The surface covered by this nanobody on F(420)H(2) dehydrogenase subunit O from Methanosarcina mazei included the target's N-terminal loop, a patch of neighboring strands and one side of a helix near the C-terminus.

Target sequence: MTDCDLCGKGIPTVIPVRTYPPLLRFAYPEGVWKGLCETCLDSAQKTYLEVNRNHTSCRRGKCSLCGSKTGVFSVELQIPDFSKGIVRKDVDVCYRCLKLVDEAYIRYKREQIEQDHEQGRIHGHEHVHPH

Starting nanobody (VHH): EVQLVESGGGVVQPGGSLRLSCAASGFTVSTSNMYWYRQAAGIERELIASILAEDFIVYVKSVKGRFTISRDNSENTMYLQMNSLRAEDTGLYYCAKAKTNLPFVRLSPGSLKLYWGQGTLVTVSS

All structures and binding outcomes here were computed, not measured. Numbering runs sequentially along each chain, without an antibody scheme. Every mutation was made in the binder, on the best design so far, called the reference.

## Design 1: P103S+R106S

The P103S+R106S variant was predicted to bind more strongly than the starting nanobody. In CDR3, P103 had rested against target E111. Serine hydrogen-bonded to target R107 and E111 and added a backbone hydrogen bond to E111, plausibly a better match for this charged stretch of helix. R106 had lain against target T13, while S106 only grazed P12 and T13. Neither mutation could be credited alone, and both entered the reference.

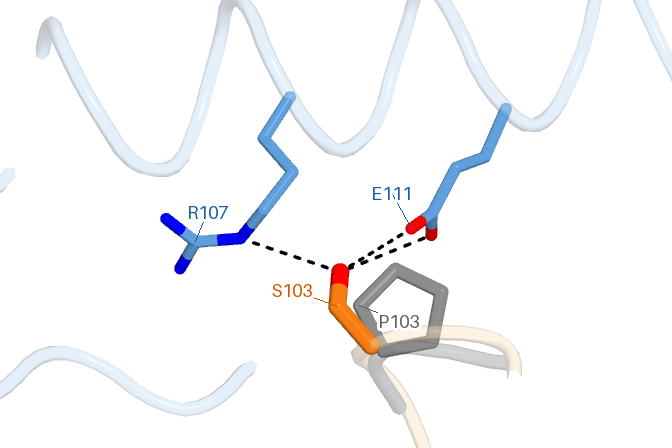
P103S is shown beside target R107 and E111, with the old side chain gray, the new one orange and target residues blue. In every panel, a dashed line is a polar contact in that particular model; some don't hold up in repeat predictions, and the text doesn't count them.

## Design 2: V58H+L102S

When modeled, V58H+L102S appeared to impair binding, and the pair was dropped. In CDR2, histidine kept valine's contacts with target T2 and V14 and added a hydrogen bond to T2. CDR3 position 102 only brushed target E111 and Q115 with either side chain. Elsewhere, the binder gained contacts along the helix, but F56 lost target G35 and S103 lost its packing against target R107. The extra hydrogen bond was evidently not enough, though either mutation could have caused the decline.

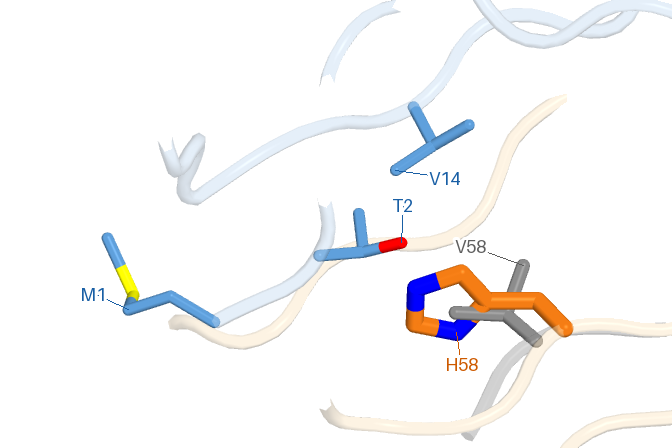
V58H is shown with target M1, T2 and V14.

## Design 3: V105L

For predicted binding, V105L was about neutral, so valine stayed. This CDR3 residue formed a backbone-to-backbone hydrogen bond with target V14, which either side chain allowed. Leucine added packing against V14, and new contacts appeared at the target's C-terminal tail. However, binder V58 lost its own contact with target V14, and S103 no longer packed against target R107. The gains and losses may have canceled.

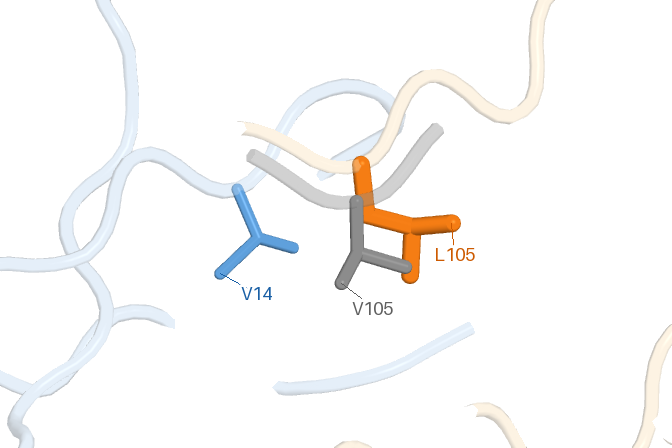
V105L is shown next to target V14.

## Design 4: V58F+Y59T

The computed interface for V58F+Y59T was worse than the reference's, and neither CDR2 mutation was kept. Phenylalanine reached target M1 as well as the T2 and V14 that valine had touched. Position 59 had only glancing contact with target M1 and T2, before and after. As with histidine, a ring at 58 may have fitted less comfortably than valine, but both rings arrived with a second mutation.

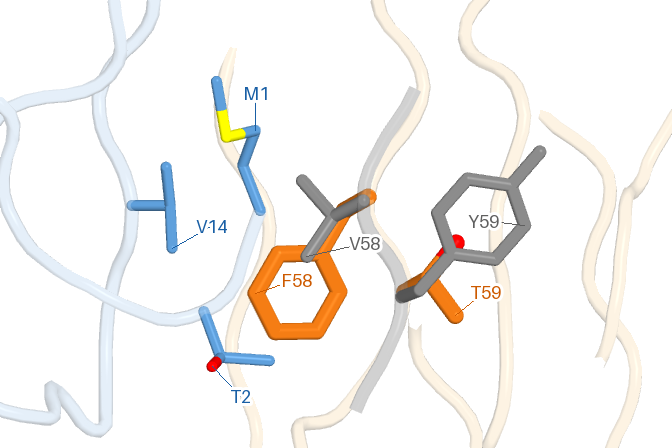
V58F+Y59T is shown with target M1, T2 and V14.

## Design 5: L107Y

L107Y brought a predicted gain in binding and became part of the reference. The CDR3 leucine had packed against target P12 and shared a backbone hydrogen bond with it. Tyrosine preserved both and extended to target M1. Binder K61 also settled against target D3, while V58 lost contact with target V14. A broad aromatic ring probably covered the nonpolar methionine and proline better than leucine did.

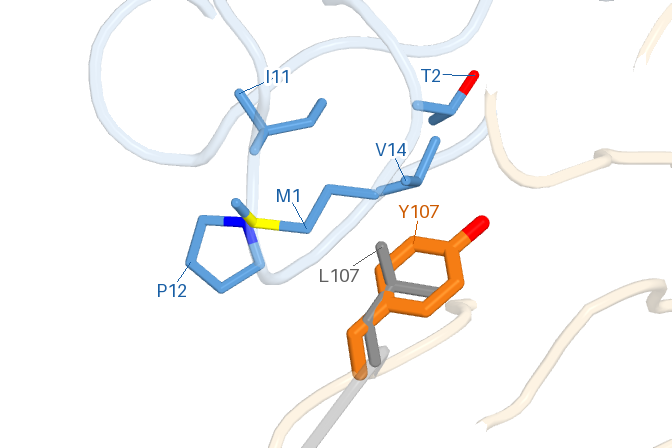
L107Y is shown among target M1, T2, I11, P12 and V14.

## Design 6: S106D

The S106D variant was expected to bind less strongly than the reference and was set aside. Serine and aspartate both sat at the fringe of target P12 and T13, so the local contacts did not explain the result. Away from CDR3, binder V58 regained target V14, but framework residues V60 and K61 lost their packing against target M1 and D3, respectively. That looser hold on the N-terminus may have contributed.

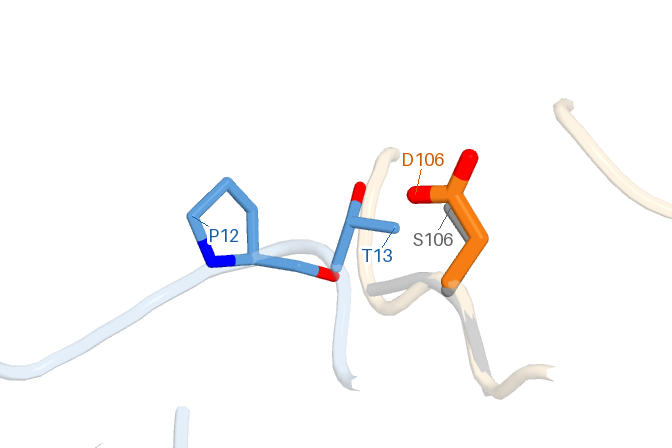
S106D is shown near target P12 and T13.

## Design 7: L102A+S103A

In the model, L102A+S103A appeared to impair binding severely, and the reference stood. Shortening L102 reduced its packing against target E111 to a light touch. Alanine at 103 retained the backbone hydrogen bond to target E111 and the contact with R107, but had no hydroxyl for the side-chain bond to E111. Two adjacent CDR3 contacts with the same glutamate thus weakened together, and this design alone could not separate their effects.

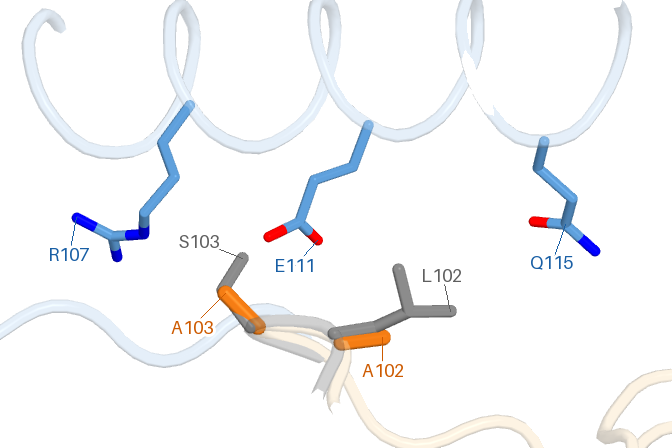
L102A+S103A is shown with target R107, E111 and Q115.

## Design 8: S103T

S103T was detrimental to predicted binding and was not carried forward. Threonine kept serine's interactions, adding a hydrogen bond to target R107 and packing against E111. Those richer contacts did not account for the loss. Its branched side chain may have shifted CDR3: among other rearrangements, binder F104 lost target T13, while G110 and S111 gained backbone hydrogen bonds to target Q119.

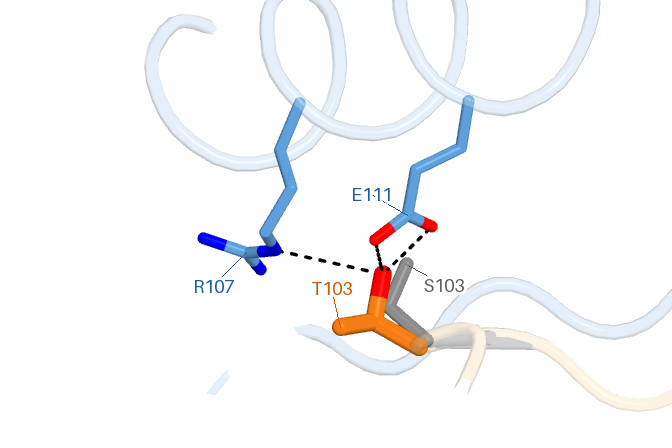
S103T is shown beside target R107 and E111.

## Design 9: V105T

The modeled interface for V105T fell below that of the reference, so valine remained. The backbone hydrogen bond to target V14 survived. Binder S106 gained a hydrogen bond to target T13, while K61 lost packing against target D3 and S111 lost its bond to target Q115. Threonine is shaped like valine but swaps a methyl for a hydroxyl. Since leucine had been tolerated, this position probably preferred a nonpolar side chain.

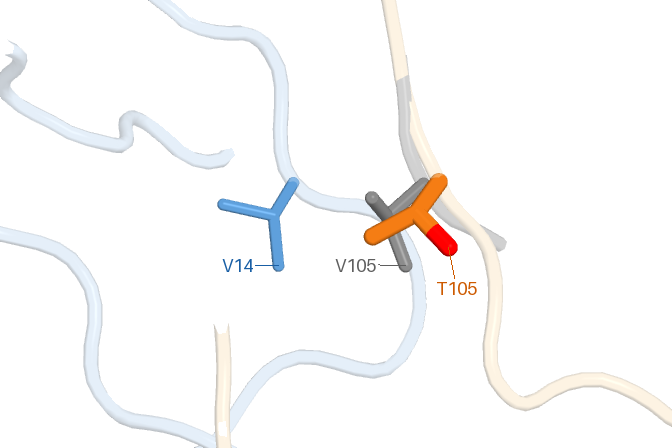
V105T is shown next to target V14.

## Design 10: N101H+F104M

N101H+F104M produced a large predicted loss in binding and was discarded. In CDR3, histidine formed a hydrogen bond to target E111, which asparagine had scarcely reached. F104 had nestled against target T13, I15 and Y108, spanning strand and helix, and methionine lost I15. Binder Y59 and K61 also lost backbone hydrogen bonds to the target's N-terminus. A flexible chain may have filled the ring's site poorly, although H101 could have shared the blame.

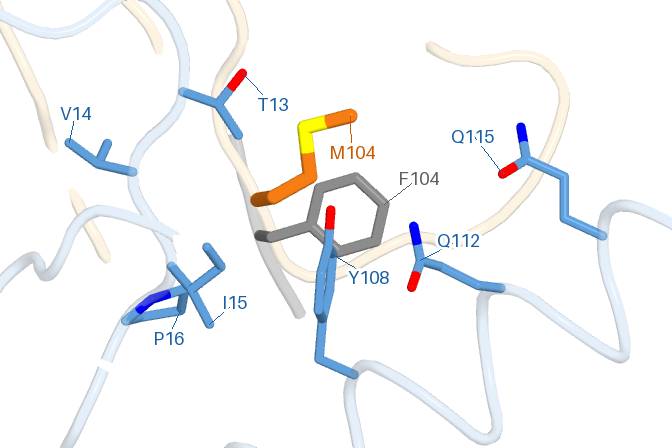
F104M is shown with target residues including T13, I15 and Y108.

## Design 11: L102A

The L102A variant was predicted to bind about as strongly as the reference, which kept its leucine. Alanine gave up most of the contact with target E111 at little apparent cost. The steep drop in design 7 therefore probably came from S103A, or from trimming both side chains at once.

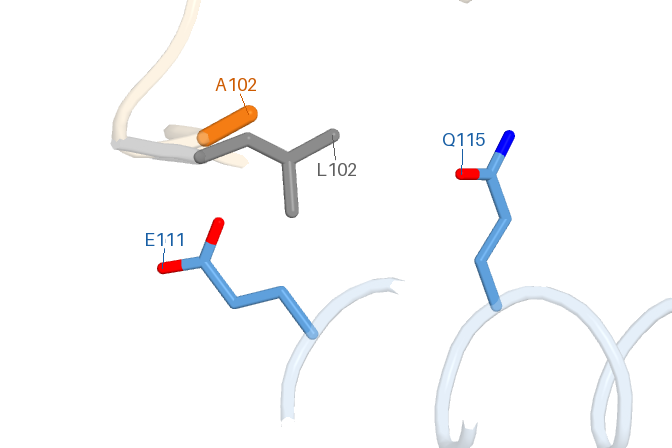
L102A is shown near target E111 and Q115.

## Design 12: D55G

Modeling D55G suggested enhanced binding, and it joined the reference. Both aspartate and glycine merely skimmed target W33, and binder E54 and S111 lost backbone hydrogen bonds to target W33 and Q115, respectively. The contacts offered no explanation for the gain. Glycine may have eased the CDR2 turn or removed an unhelpful charge.

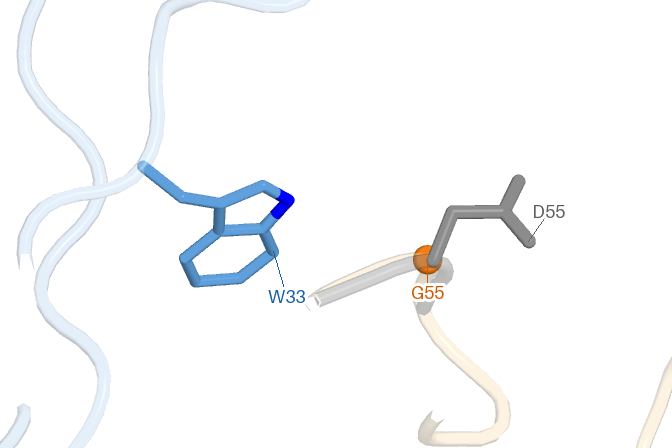
D55G is shown beside target W33.

## Design 13: S103A+S111R

For computed binding, S103A+S111R was roughly neutral and was not adopted. Alanine lost serine's side-chain hydrogen bonds to target R107 and E111. Farther along CDR3, S111 had lacked a stable partner, whereas arginine hydrogen-bonded to target T13, Y108 and Q112. Binder E54 also formed a salt bridge with target R107. These additions may have offset a cost at 103, but neither mutation was tested alone.

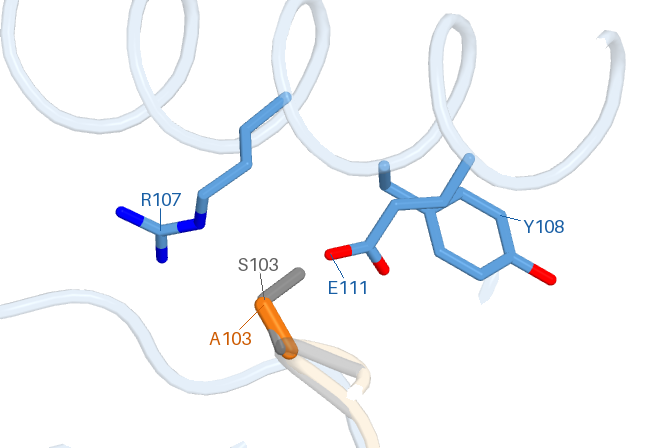
S103A is shown with target R107, Y108 and E111.

## Design 14: S103R

The predicted interface for S103R was about equal to the reference's, so serine stayed. Arginine gave up the hydroxyl's hydrogen bonds and placed a positive charge near target R107. It kept the backbone bond to target E111, however, and lay against both residues, while binder K113 gained a salt bridge with target E118. The added contacts may have balanced the repulsion and the lost bonds.

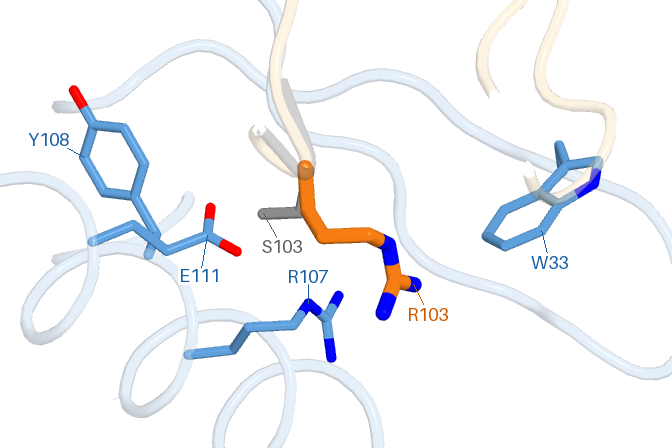
S103R is shown with target W33, R107, Y108 and E111.

## What this target asked of a binder

Design 12 was the best overall. It carried D55G+P103S+R106S+L107Y and was predicted to bind far better than the start, with a confidently modeled interface.

Final sequence: EVQLVESGGGVVQPGGSLRLSCAASGFTVSTSNMYWYRQAAGIERELIASILAEGFIVYVKSVKGRFTISRDNSENTMYLQMNSLRAEDTGLYYCAKAKTNLSFVSYSPGSLKLYWGQGTLVTVSS

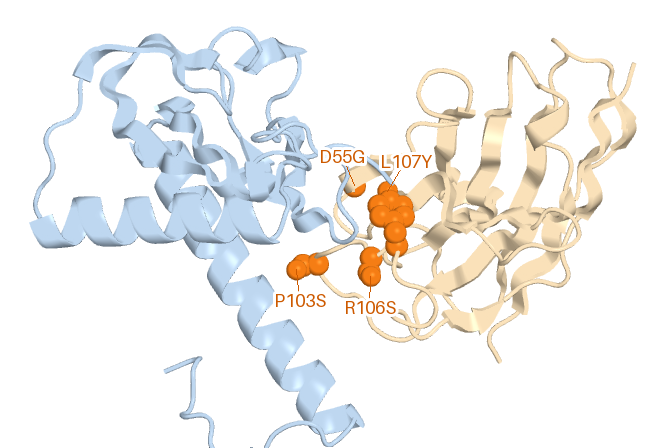
The final complex is shown with the target pale blue, the binder pale orange and the side chains that differ from the start as orange spheres.

The predictions favored a CDR3 anchored by backbone hydrogen bonds from V105 and Y107 to target V14 and P12. That arrangement suited a nonpolar side chain at 105, an aromatic one at 107 and, probably, phenylalanine at 104 against target I15 and Y108. Facing target R107 and E111, serine at 103 was matched but never beaten, while the leucine at 102 was dispensable on its own.

In CDR2, the favored design had glycine at 55 and F56 covering target V14, P16, W33 and G35. Binder residues 58 to 61 held the target's N-terminus, with the positive K61 paired to target D3.

The predictions argued against threonine at binder positions 103 or 105, aspartate at 106, and alanine at both 102 and 103. With less certainty, they also disfavored rings at 58 and methionine at 104. Several poorer designs gained hydrogen bonds, so a new bond was worth judging alongside what the rest of the interface gave up.